# Fitting a minibinder to an Lrp/AsnC family regulator

How can a small protein cover a surface where greasy and charged side chains lie close together? Burying hydrocarbon is generally favorable, but a polar group stripped of water needs a new partner. A site made of helix, strand and loop on an Lrp/AsnC family transcriptional regulator from Actinomycetota poses this problem for a 64-residue minibinder.

Target sequence: MYSYGRVREGEASFLGGETVKAFVLIKVEPGKIREAFEAISGMRSVVETYCITGPDDIIAVLESDDAKGVSEVVIADLHDVQGIKGTDTRIVVELP

Starting binder: SPIDGYDPYMKEAKNLGATKEQMIDFFEAFLEAIIAFQNGEINEKELLKRFKEAFEETVKKVLQ

Predicted starting complex, target first:
């Protein structure tokens, strides 16, 4: 887990701005995967979305300037998507 | 996993009537604690303590 740092506004800054990056694993009701995929792909902070094999159906890649932006997607935006049965959020860890 | 220890707290806060904004702030606090734990800044005992403290603060706001 990374120590959260400040992200600079606008384009990425070489002065040490940091972003919070997360993967959200999403379980979806059978028959709802395409609808969920499209809704998730349009969300703020969601930079990539993929349908995947395994126990989960979709993985969303989130980038935000702080943990708040990740929390808003997970708690508010994803909660409103029809067919989502569960989410599991994994914060990206920076290796030394 | 100790990281997953926040899930029961999230469910209980929602059942007590926490607003969406209170839940967002609550989950943010969990993420910050998880980040600190995985960076080696706090240990598992401190992580679980932070989860409990964030929950207690949230409940205080909900029940005021």
């Amino acid at each position: 887990m990374y120590s959260y740092g400040r992200v600079r506004e606008g384009e990425a800054s070489f002065l040490g701005g940091e972003t919070v990056k997360a993967f959200v694993l999403i379980k979806v009701e059978p028959g709802k995967i395409r609808e969920a995929f499209e809704a998730i792909s349009g969300m703020r902070s969601v930079v990539e979305t993929y349908c995947i094999t395994g126990p989960d159906d979709i993985i969303a890649v989130l980038e935000s300037d702080d943990a708040k932006g990740v929390s808003e997607v997970v708690i508010a935006d994803l909660h409103d998507v029809q067919g989502i049965k569960g989410t599991d959020t994994r914060i990206v860890v920076e290796l030394p | 996993s100790p990281i997953d220890g926040y899930d029961p707290y999230m469910k209980e806060a929602k059942n007590l009537g926490a607003t969406k904004e209170q839940m967002i702030d609550f989950f943010e606090a969990f993420l910050e604690a998880i980040i600190a734990f995985q960076n080696g800044e706090i240990n598992e005992k401190e992580l679980l303590k932070r989860f409990k403290e964030a929950f207690e603060e949230t409940v205080k706001k909900v029940l005021q």

All structures and binding changes here come from a computer model's assessment of predicted interfaces, and none is measured. Each candidate is made from the running best, initially the starting binder, and every replacement is in the binder.

## 1. I35T

How would I35T change the binder's engagement with the target? It weakens predicted engagement.

I35, in the binder's second helix, has no steady target contact at this stage, yet with threonine the model cannot place the binder reliably. The contacts do not explain this. Threonine is more polar and less suited to a helix, so the cost may lie in the binder's fold or its hydrophobic surface. I35 stays.

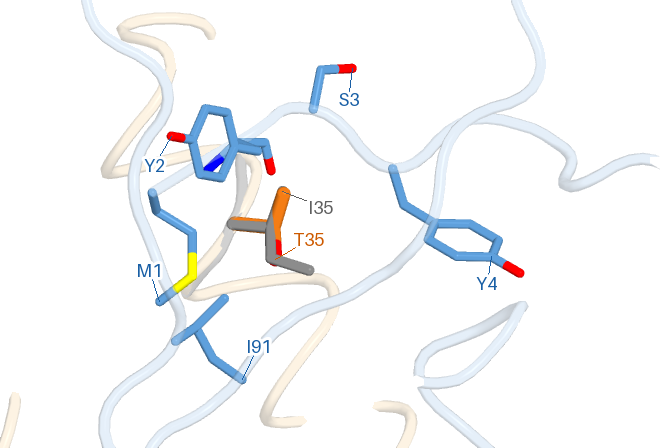
I35T laid onto the earlier pose near target M1, Y2, S3, Y4 and I91, with the old side chain gray, the new one orange and target residues blue. In every panel, a dashed line is a polar contact in that particular model; a bond that most other predictions lack is treated as absent in the text.

## 2. F27V

Does F27V gain or lose affinity compared with the running best? It loses a great deal of predicted affinity.

From the second helix, F27 rests its ring against target S71, V74 and I75. The valine variant has no dependable docking arrangement. Valine is still hydrophobic, but is probably too short to cover the same patch. F27 stays.

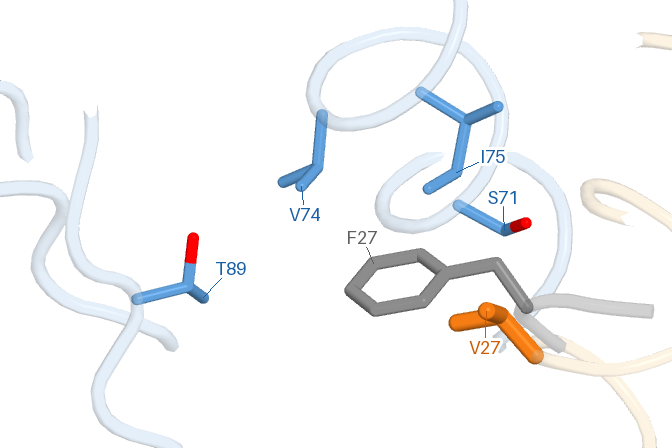
F27V beside target S71, V74, I75 and T89.

## 3. K20R

Is K20R a poorer binder than the running best? No, it is predicted to be a better one.

K20, in the second helix, lies against target A76 and forms a salt bridge with target D80. Arginine keeps both interactions. Its broad guanidinium group may meet the carboxylate with better geometry, although the contacts alone show no difference. K20R joins the running best.

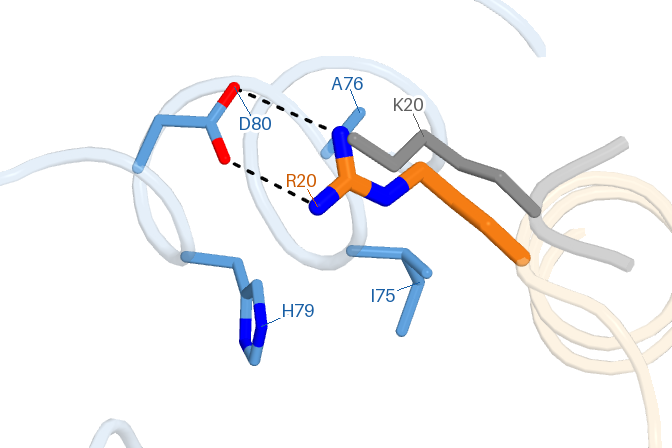
K20R beside target I75, A76, H79 and D80.

## 4. M10Y

What is the net effect of M10Y on binding? The model gives a net loss.

M10, in the first helix, only grazes target I75. Tyrosine presses more fully against that residue, but the salt bridge between binder D25 and target K68 disappears. The rigid ring may shift the binder enough that a local gain costs more elsewhere. M10 stays.

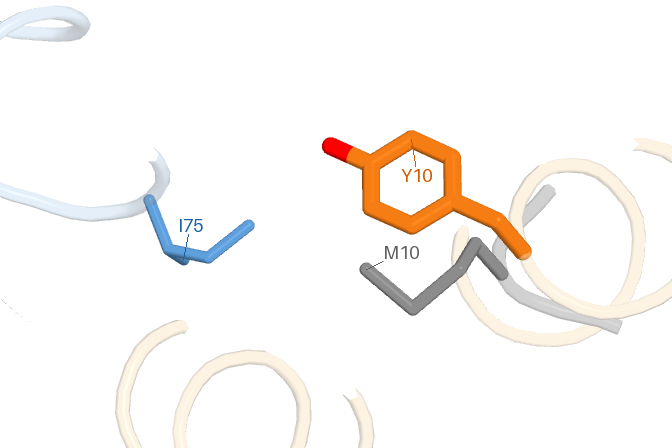
M10Y beside target I75.

## 5. F27N/E28L

Up, down or flat: where does F27N/E28L send binding? Far down, in the prediction.

In the second helix, F27 covers target S71, V74 and I75. Its neighbor E28 leans on target A67 and K68, with a salt bridge to K68 and a backbone hydrogen bond to S71. The candidate finds no reliable placement. Putting a polar amide against hydrocarbon and removing an acid beside a lysine could each hurt, and their shares cannot be separated. Neither replacement is kept.

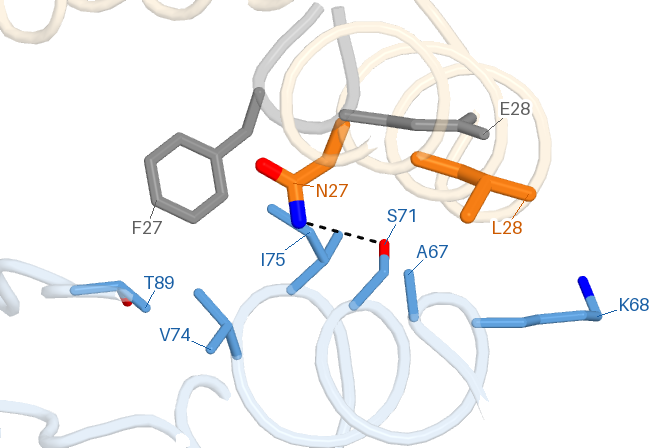
F27N/E28L beside target A67, K68, S71, V74, I75 and T89.

## 6. M23W/Q38D

How would M23W/Q38D change engagement? It greatly weakens modelled engagement.

Both positions are in the second helix, where M23 brushes target S71 and I75 and Q38 rests on target V93. After the replacements, the binder's position is uncertain. Tryptophan may crowd the interface, while aspartate shortens the reach toward a valine and brings a charge near it. Either or both could be responsible, and the pair is dropped.

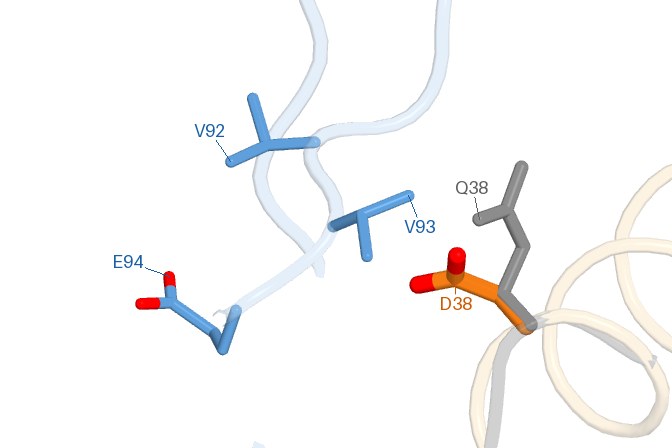
Q38D laid onto the earlier pose near target V92, V93 and E94.

## 7. D4L

Does D4L gain or lose affinity? It loses computed affinity.

D4, in the first helix, has no persistent target contact in the running best. Leucine makes only glancing contact with target R90 and I91. So little burial may not repay the loss of a well-solvated acid, which also suits the amino end of a helix. D4 stays.

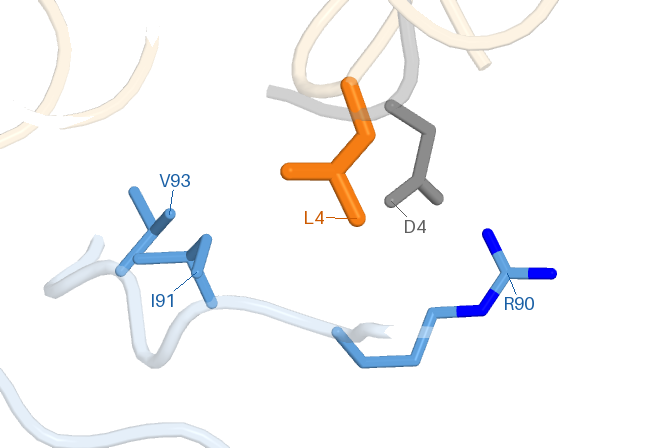
D4L near target R90, I91 and V93, with the old binder laid onto the new pose.

## 8. M10V

Is M10V a poorer binder than the running best? Yes, it is expected to be poorer.

Methionine's light touch on target I75 vanishes with the shorter valine, whose branching is also less comfortable in the first helix. Since tyrosine loses too, this position may prefer a flexible side chain that reaches the target without pushing on it. M10 stays.

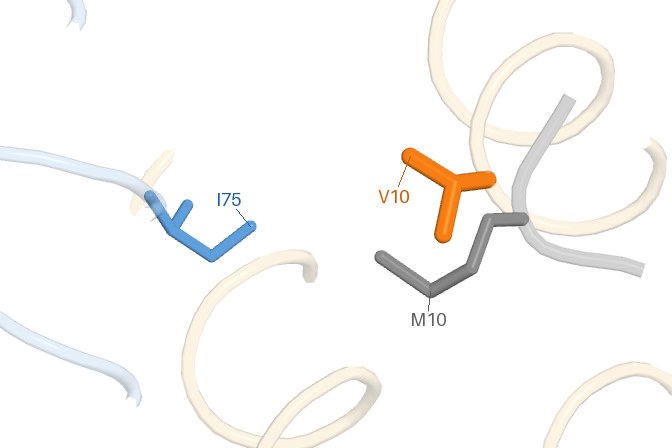
M10V beside target I75.

## 9. R20Y

What is the net effect of R20Y? A large net loss in predicted binding.

R20 lies along target A76 and pairs with target D80. With tyrosine in this second-helix position, no convincing complex emerges. A neutral ring cannot make the salt bridge that both lysine and arginine supply, which suggests that positive charge on a long side chain matters here. R20 stays.

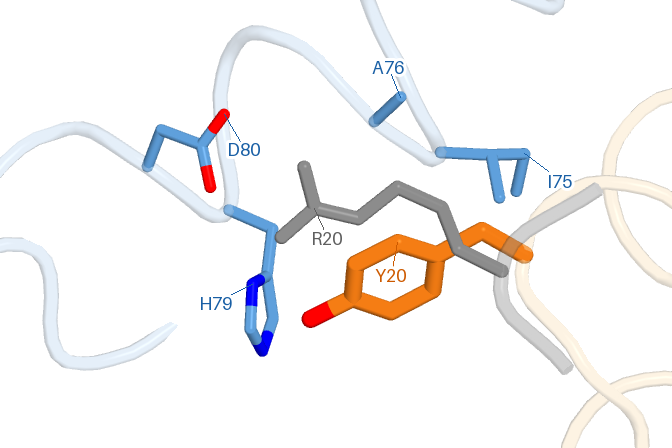
R20Y beside target I75, A76, H79 and D80.

## 10. I24Q

Does I24Q send binding up or down, or leave it flat? Predicted binding goes sharply down.

I24, in the second helix, nestles among target K68, S71, E72 and I75 and makes a backbone hydrogen bond with S71. The model cannot settle the glutamine variant on the target. Although several of these neighbors are polar, their carbon atoms probably form a seat better suited to compact hydrocarbon than to an amide. I24 stays.

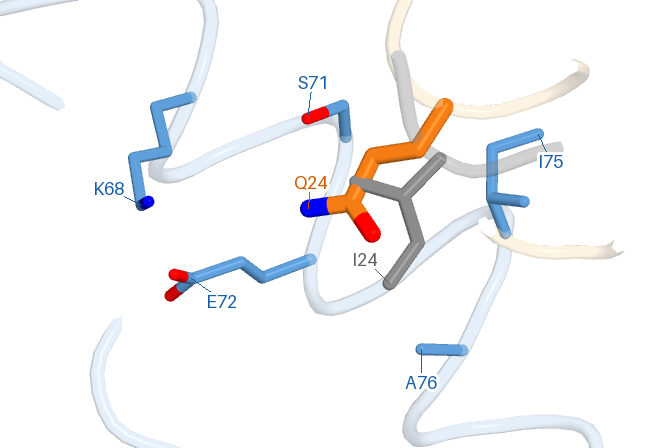
I24Q beside target K68, S71, E72, I75 and A76.

## 11. D7K/N39K

How would D7K/N39K change engagement? It greatly strengthens predicted engagement.

In the first helix, D7 has no steady partner, whereas K7 forms a salt bridge with target D88, despite sitting near the like charge of target R90. In the second helix, N39 only skims target E18, whereas K39 forms a salt bridge with it. Pairing with target acids plausibly explains the gain, but neither lysine is tested alone, so the credit belongs to the pair. Both enter the running best.

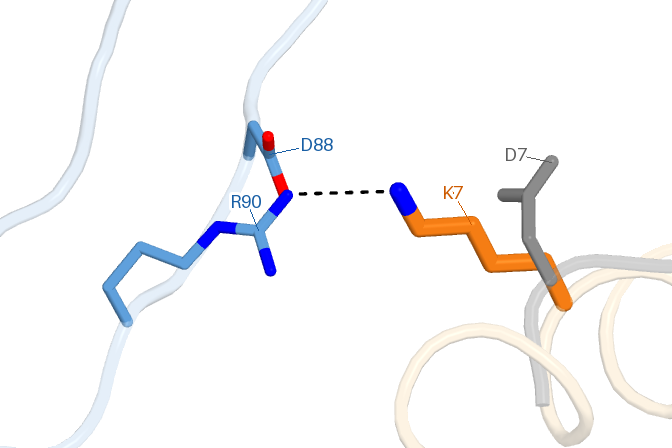
D7K beside target D88 and R90.

## 12. L31Y

Does L31Y gain or lose affinity? It suffers a large loss of computed affinity.

L31, in the second helix, fits against target A67, V70, S71 and I91, where a target helix meets a strand. Tyrosine leaves the binding arrangement unresolved. Its ring is probably too large for this mostly nonpolar space, and its hydroxyl may lack a partner. L31 stays.

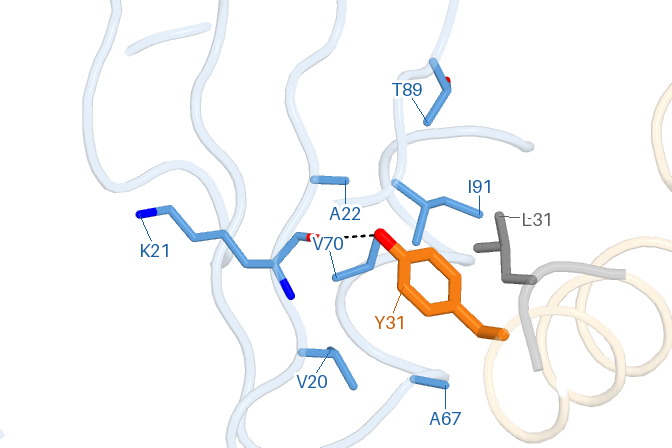
L31Y beside target V20, K21, A22, A67, V70, T89 and I91.

## 13. I24Y/L31F

Is I24Y/L31F a poorer binder than the running best? Yes, it is predicted to be far poorer.

I24 sits against target K68, S71, E72 and I75, and L31 against target A67, V70, S71 and I91. With rings at both second-helix positions, the model offers no trustworthy complex. Crowding is a reasonable inference, but the pair does not show whether phenylalanine alone would be tolerated. Neither replacement is kept.

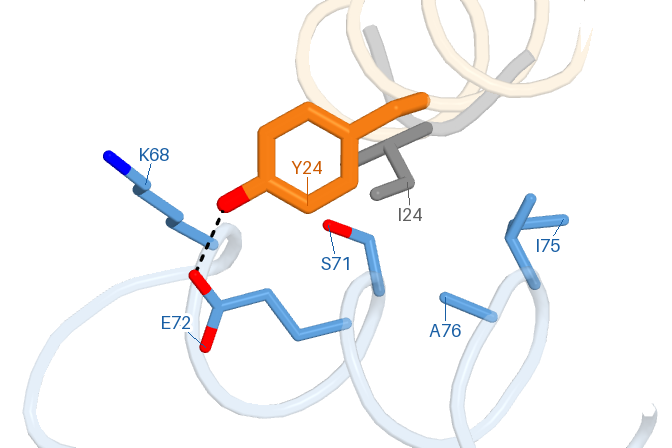
I24Y beside target K68, S71, E72, I75 and A76.

## 14. F30V

What is the net effect of F30V? A net gain in modelled binding.

Neither side chain at this second-helix position makes steady contact with the target. Elsewhere, binder E28 regains a backbone hydrogen bond with target S71. The smaller residue may let the helix settle differently, an indirect effect that the contacts do not establish. F30V is carried forward.

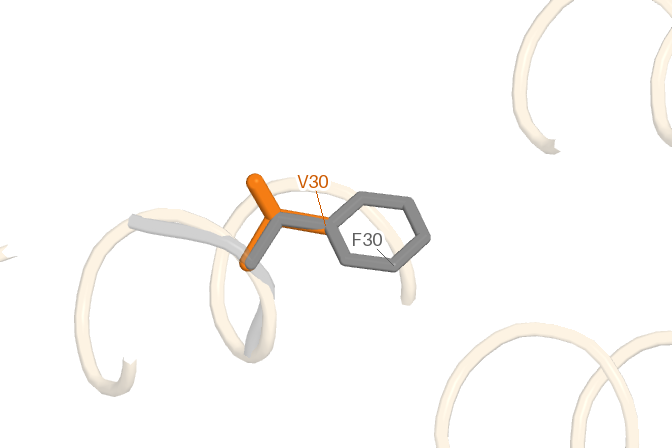
F30V, with no target residue close enough to be drawn.

## 15. I3T

Up, down or flat: how does I3T affect binding? Up, according to the model.

Position 3, in the first helix, has no lasting target contact with either side chain, so the contacts leave the gain unexplained. A more polar residue may simply suit the start of this helix. I3T joins the running best.

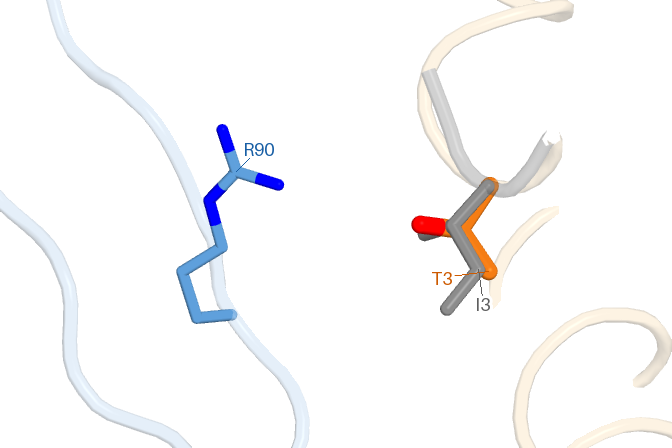
I3T near target R90.

## 16. D4P/I35W

How would D4P/I35W change engagement? It greatly weakens computed engagement.

In the running best, first-helix D4 now forms a salt bridge with target R90 while lying near the like charge of target D88. Proline contacts neither. In the second helix, I35 now rests on target V20, and tryptophan extends that contact to target I91.

Elsewhere, binder D25 gains a salt bridge with target K68, and binder K7 is no longer close to target R90. However, binder I34 loses its contact with target I91, and binder K39 its salt bridge with target E18. The interface appears to rearrange at a net cost that cannot be assigned to either replacement alone. Neither is kept.

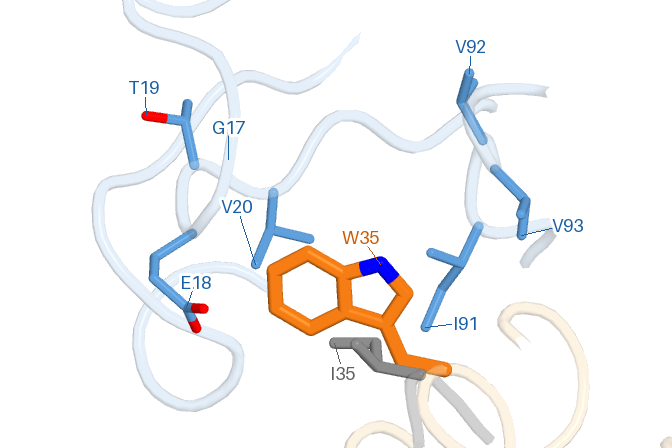
I35W beside target G17, E18, T19, V20, I91, V92 and V93.

## What this target wants from a binder

The best design overall carries I3T/D7K/K20R/F30V/N39K and is predicted to bind far better than the start, with a confidently modelled interface.

Its sequence: SPTDGYKPYMKEAKNLGATREQMIDFFEAVLEAIIAFQKGEINEKELLKRFKEAFEETVKKVLQ

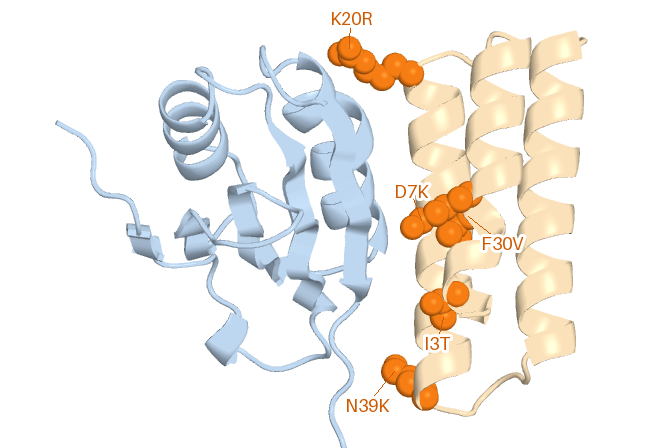
The whole final complex, with the target pale blue, the binder pale orange and the side chains that differ from the start as orange spheres.

The predictions favor a closely fitted hydrophobic stripe along the binder's second helix. It has compact I24 against target E72 and I75, aromatic F27 across target S71, V74, I75 and T89, and L31 against target V70, S71 and I91. Binder I34, I35 and Q38 extend the contact to target I91, V20 and V93, respectively. Binder E28 lies against target A67 and K68 and, like I24, makes a backbone hydrogen bond with target S71.

Around that stripe, they favor complementary charges: arginine at binder position 20 for target D80, lysines at 7 and 39 (tested only together) for target D88 and E18, and aspartate at 4 for target R90. Positions with little or no contact also count, with methionine preferred at 10, valine at 30 and threonine at 3.

The predictions disfavor shrinking the binder's F27, making I24 or I35 polar, and putting tyrosine at 20 or 31. Large rings at 23, 24 and 35 also deserve caution, though that evidence comes only from paired replacements.